The target was ClpS, the adapter protein of the ATP-dependent Clp protease from Helicobacter pylori.

Target sequence: MKMHQIPTPTMSQVIMLNDSITTAEFMVSALRDFFDKPLEEAQKLMLSIHRDGDGVCGVYPYEIAIYKAVCVRDKARARFPLRLMVQEVK

Starting minibinder, 84 residues: MSRLERMAERLLEVANGGPEEYSVEELREIIREAEETMAEEGPSPDEPINARLDDLELDVQITARFAAELLANAREALREAEAQ

The site on the target comprised a strand (R83 to E88), a helical face (Y62, I66, A69, V70, R73 and R77) and loop residues near both termini. The binder's second strand paired with the target strand through the backbones of binder D59 and Q61, while its first and third helices also met the target. All structures and outcomes here came from computation, and no affinity was measured. Each variant carried changes to the baseline, the best binder design up to that point.

## Variant 1: E57W

E57W came out slightly ahead in the prediction and became the baseline. On the binder's second strand, glutamate had formed salt bridges with target R73 and R77, whereas tryptophan lay against target R73 and R83. Aromatic rings can stack on arginine, which may have offset the lost charge pairing.

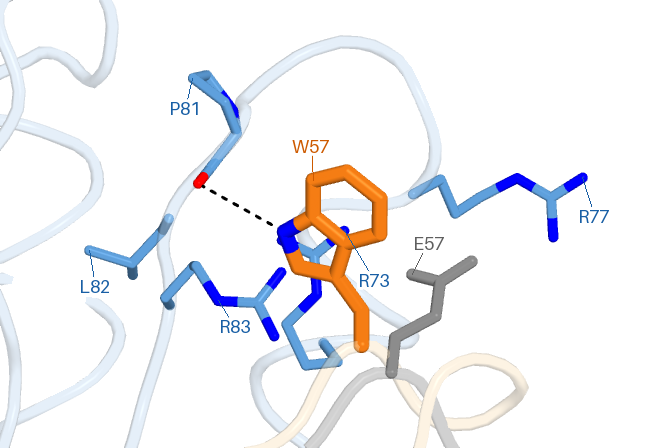
E57W beside target R73, R77 and R83, with the old side chain gray, the new one orange and target residues blue. Only one of the repeated predictions is pictured each time, with dashes for its possible hydrogen bonds; the text counts only contacts that most of the models share.

## Variant 2: N16A, Q61N, F66T

Together, N16A, Q61N and F66T were predicted to impair binding and were dropped. In the first helix, A16 lost asparagine's hydrogen bond to target Y62. The shorter N61 kept the strand pairing but lost the hydrogen bond to target Q87. In the third helix, T66 gave up much of phenylalanine's packing and hydrogen-bonded to target E88. The binder also shifted, and no single change could be blamed.

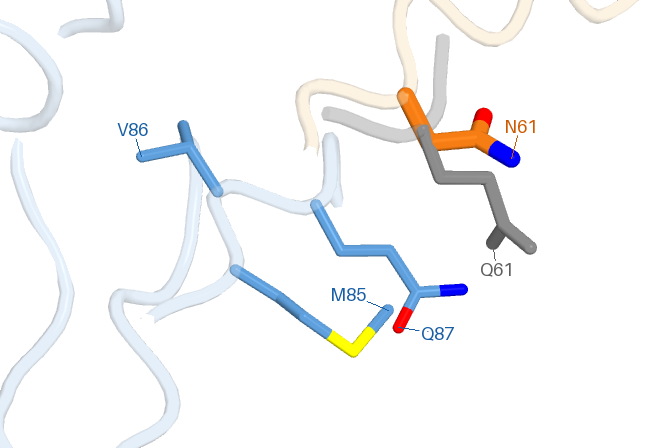
Q61N beside target M85, V86 and Q87.

## Variant 3: R52Y

R52Y left predicted binding essentially unchanged and was not kept. Arginine in the binder's first strand had sat near the like charge of target R83. Tyrosine removed that apparent repulsion but found no lasting contact, suggesting that the charge had cost little.

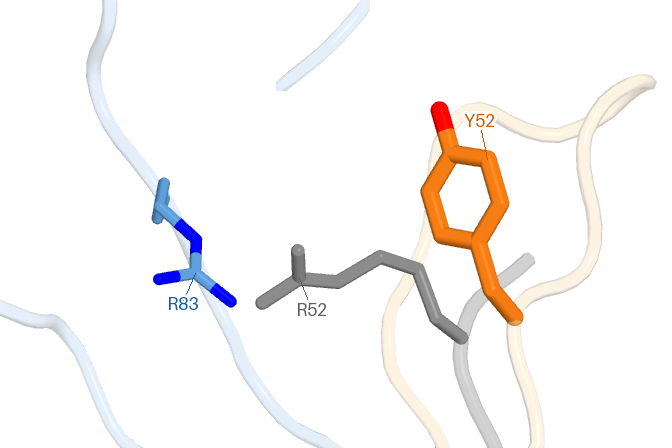
R52Y with target R83.

## Variant 4: N73W

With N73W, the prediction was about level, so the baseline stood. The third-helix asparagine had rested against target P7, while tryptophan covered target H4 through P7 and hydrogen-bonded to the Q5 backbone. Binder L12 and F66 lost some existing contacts, possibly cancelling the gain.

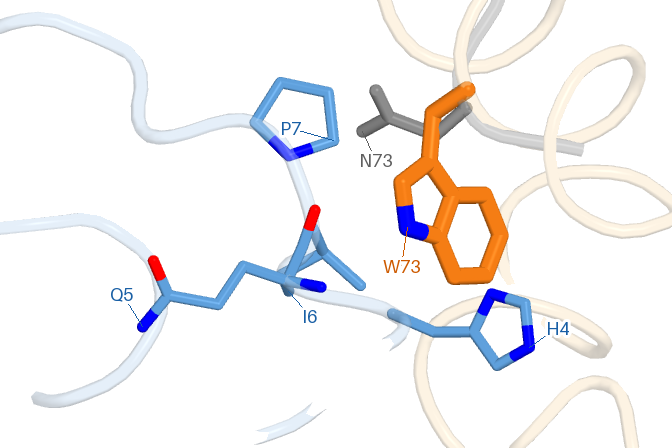
N73W beside target H4, Q5, I6 and P7.

## Variant 5: P19T, L58F, D59S

The variant carrying P19T, L58F and D59S was predicted to bind far worse and was discarded. Binder P19, in a loop, had only grazed target H4. On the pairing strand, L58 had nestled against target A69, L84 and V86, and D59 had formed a salt bridge with target R83. Added bulk or lost charge may have disturbed this strand, but the new complex was too uncertain to tell.

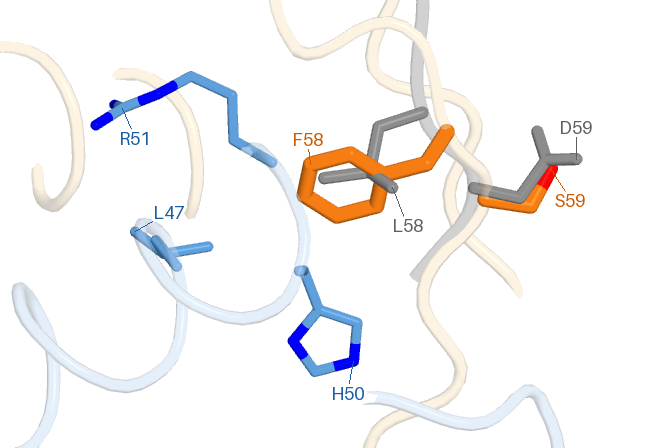
L58F and D59S with target L47, H50 and R51, the old binder laid onto the new pose.

## Variant 6: V60L

V60L alone greatly reduced predicted binding and was rejected. This second-strand valine had only brushed target Y62, I66 and V86, yet with leucine the binder could not be placed reliably. Such light contacts did not explain the loss, although valine's compact shape and preference for strands may have mattered.

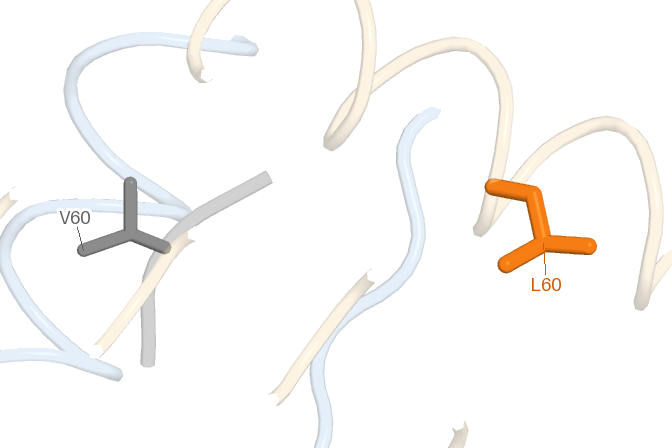
V60L, with the old binder laid onto the new pose and no target residue near enough to draw.

## Variant 7: T63K

T63K came out far behind in the prediction and was set aside. The second-strand threonine had held target E88 through packing and hydrogen bonds, including a backbone one. Lysine offered a complementary charge but yielded no dependable binding mode, suggesting that threonine's short polar shape mattered more.

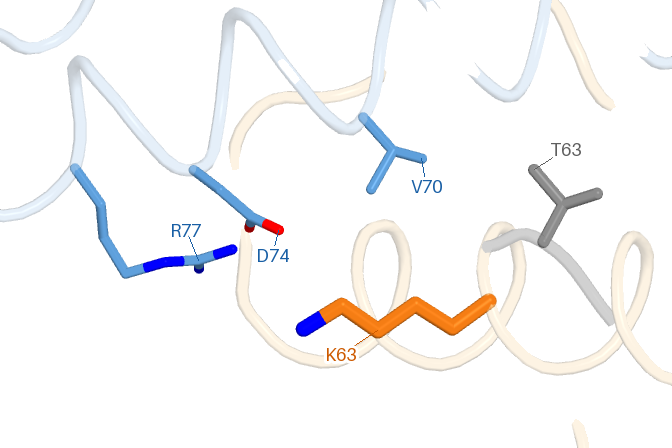
T63K with target V70, D74 and R77, the old binder overlaid on the new pose.

## Variant 8: L56W, D59E, V60I

Combining L56W, D59E and V60I was expected to give a much weaker binder, and the baseline remained. Binder loop residue L56 had leaned on target V70, and D59 had paired with the backbone of target L84 and V86. All three side chains grew, including that at position 60, so crowding was plausible, though the resulting placement was unreliable.

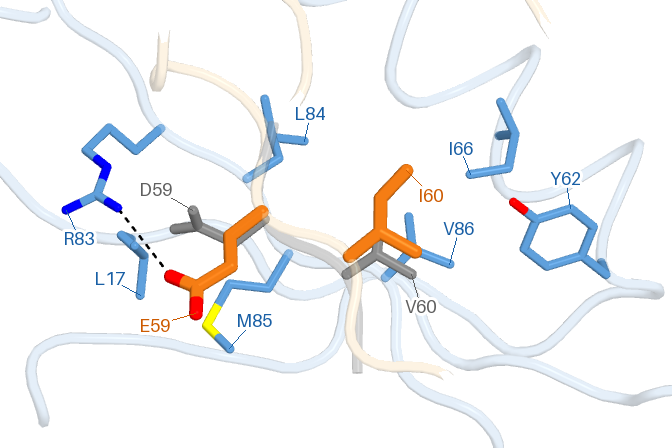
D59E and V60I with target Y62, I66 and R83 to V86.

## Variant 9: A15N, D59M, V60M

Predicted binding fell sharply with A15N, D59M and V60M, and none was retained. First-helix A15 had lacked a persistent contact in the baseline. The methionines removed the charge facing target R83 and lengthened the side chain at binder position 60. Either could have contributed, but no trustworthy complex emerged.

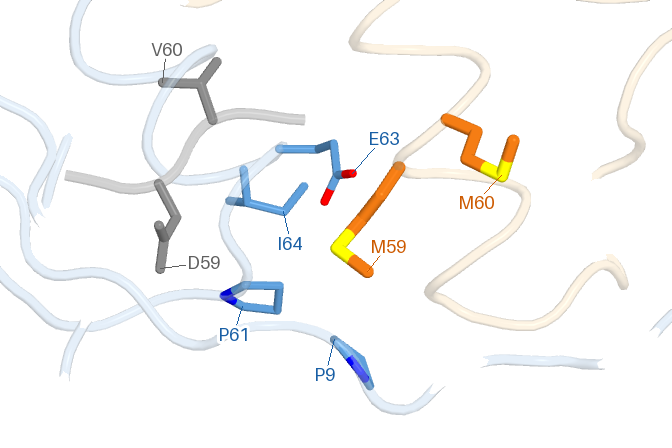
D59M and V60M with target P9, P61, E63 and I64, the old binder laid onto the new pose.

## Variant 10: N16L, D59E, F66E

N16L, D59E and F66E were predicted to impair binding severely and were dropped. Leucine could not reproduce the hydrogen bond from binder N16 to target Y62, and D59E lengthened the partner of target R83. F66E put an acid where phenylalanine had touched target I6, T10, Y62 and E88. Repulsion from E88 was possible, but the binder's position was unresolved.

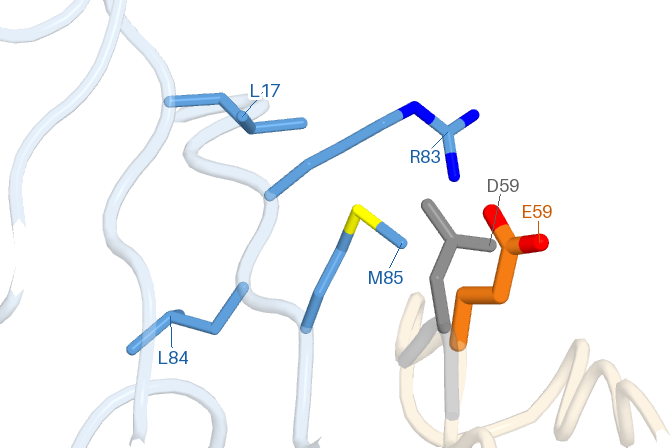
D59E with target L17, R83, L84 and M85.

## Variant 11: L12V, R52D, F66R

L12V, R52D and F66R fell far behind in the prediction and were not adopted. First-helix L12 and third-helix F66 had both rested on target Y62, so lost packing may have contributed. Although the new charges could in principle have complemented target R83 and E88, no convincing arrangement was obtained.

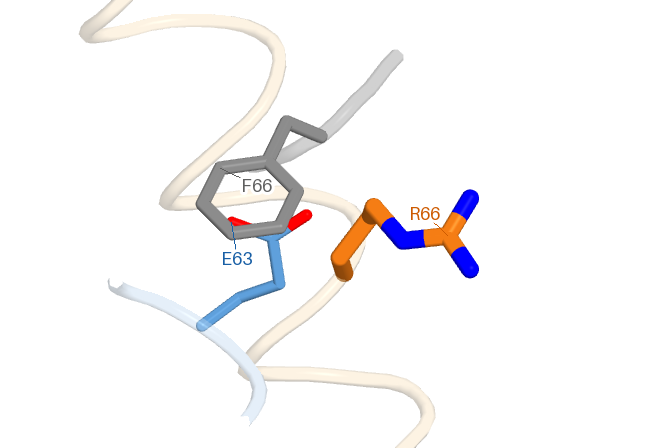
F66R with target E63, the old binder overlaid on the new pose.

## Variant 12: W57E, F66T, E69R

W57E, F66T and E69R improved predicted binding, and this variant became the baseline. The restored E57 formed a salt bridge with target R73 and lay against R77. In the third helix, T66 exchanged aromatic packing for a hydrogen bond to target E88, and R69 hydrogen-bonded to target T10, which glutamate had scarcely reached. These polar contacts may have acted together. None was isolated, and F66T had also appeared in the losing variant 2.

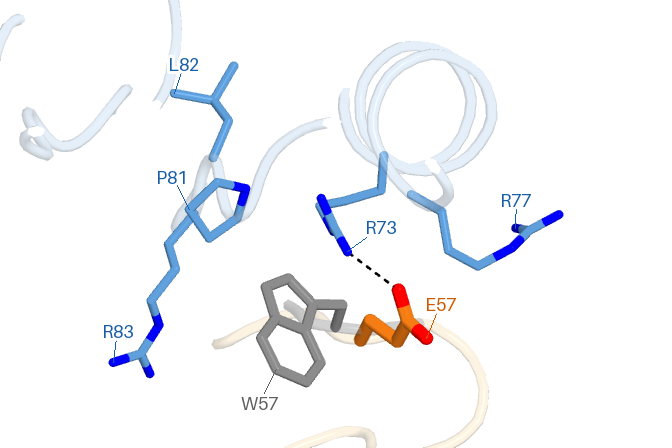
W57E beside target R73, R77 and R83.

## Variant 13: P43L

P43L made no appreciable difference to predicted binding and was not kept. Neither residue at this binder loop position engaged the target consistently. Elsewhere, binder A15 gained contacts with target Q5 and I6, and binder P19 with Q5, while binder N16 lost its hydrogen bond to target Y62.

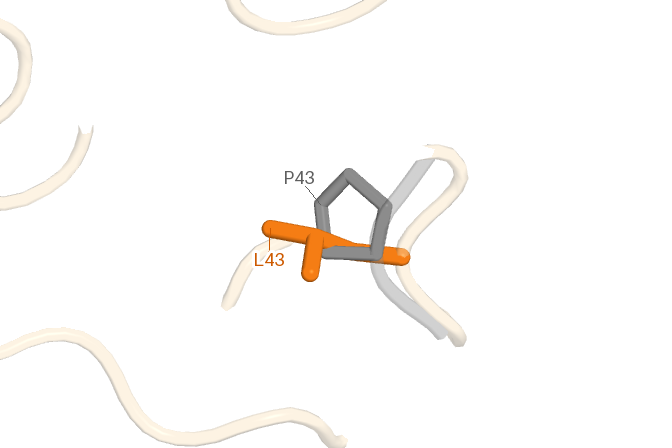
P43L, with no target residue close enough to draw.

## Variant 14: N16L, Y22L, L58A

A much weaker binder was expected from N16L, Y22L and L58A, which were discarded. Binder loop residue Y22 had no regular target partner, but N16 had hydrogen-bonded to target Y62, and L58 had fitted against target A69 and L84. Losing either interaction might explain why the binder found no well-defined position.

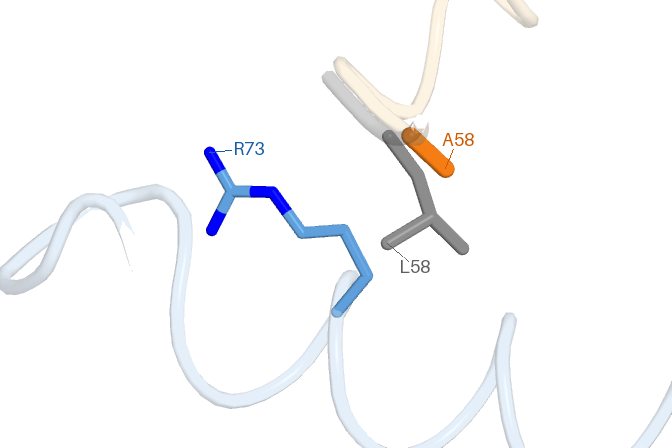
L58A with target R73, the old binder laid onto the new pose.

## Variant 15: E57Y, I62K, T66L

With E57Y, I62K and T66L, the design was predicted to bind far worse, leaving the baseline in place. The changes removed the acid paired with target R73 and the hydroxyl bonded to target E88. They also put a charge at second-strand position 62, which had only skimmed E88. The modelled complex was doubtful, and these effects could not be separated.

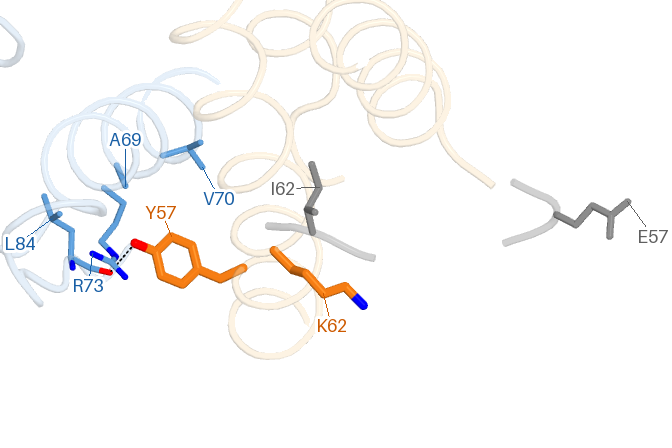
E57Y and I62K with target A69, V70, R73 and L84, the old binder overlaid on the new pose.

## Variant 16: E5N, P43L, R52Y

E5N, P43L and R52Y were predicted to improve binding slightly and were carried forward. Binder positions 5 (first helix) and 43 made no sustained target contact before or after. Y52 now lay against target R83, replacing a like-charge encounter with packing. That may have helped, but R52Y and P43L had each been neutral alone on earlier baselines, so the source of the gain remained uncertain.

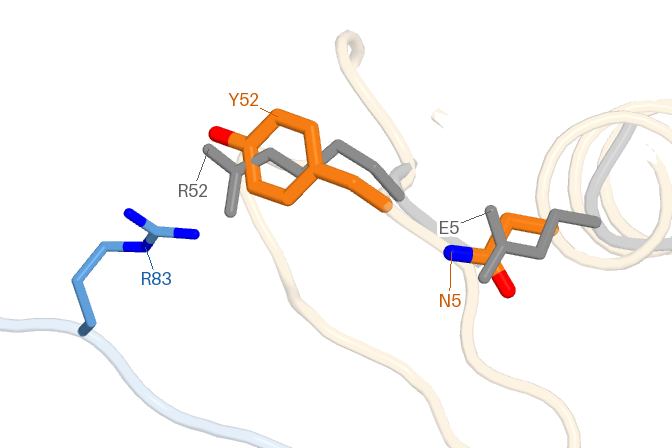
R52Y and E5N, with target R83.

## Variant 17: T66F, R69E, L70I

T66F, R69E and L70I, all in the third helix, reduced predicted binding and were rejected. F66 regained packing with target I6, T10, Y62 and E88 but lost threonine's hydrogen bond to E88. Binder E69 settled against target P7, while I70 lost leucine's contact with target I6. The lost interactions may have outweighed the added packing.

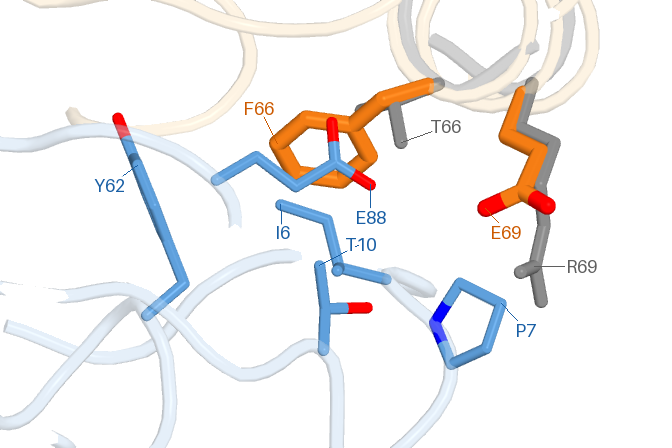
T66F and R69E beside target I6, P7, T10, Y62 and E88.

## Final design and preferences of the site

Variant 16 was the best overall, differing from the start by E5N, P43L, R52Y, F66T and E69R. It was predicted to bind far better than the starting design, with moderate confidence in the modelled interface.

Final sequence: MSRLNRMAERLLEVANGGPEEYSVEELREIIREAEETMAEEGLSPDEPINAYLDDLELDVQITARTAARLLANAREALREAEAQ

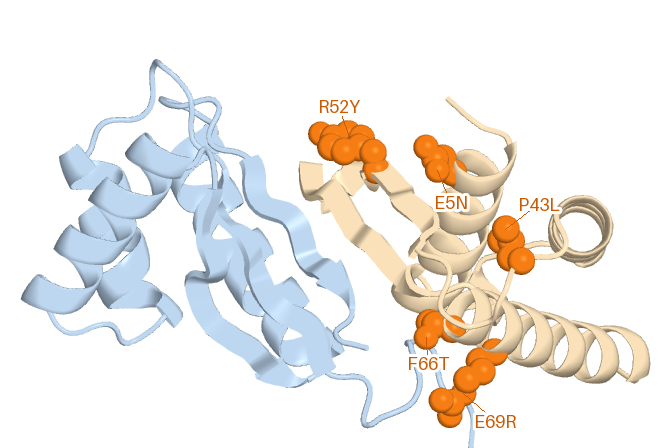
The final complex, with the target pale blue, the binder pale orange and side chains that differ from the start as orange spheres.

The predictions favored a binder strand paired with target L84, V86 and E88. Along it, they favored a medium-sized hydrophobic L58 against target A69 and L84, a short acidic D59 facing target R83, a compact V60, a Q61 long enough to hydrogen-bond to target Q87, and a small polar T63 at target E88. Binder position 57 accepted glutamate or tryptophan beside the target's arginines. Around the strand, the preferred combination set binder Y52 on target R83, L56 on target V70 and L70 on target I6, with T66 bonded to target E88 and accompanied by binder R69.

The clearest changes to avoid were V60L and T63K, each of which sharply reduced predicted binding by itself. The predictions also disfavored every variant that resized binder L58 or replaced binder D59 or N16, although those changes were only tried alongside others.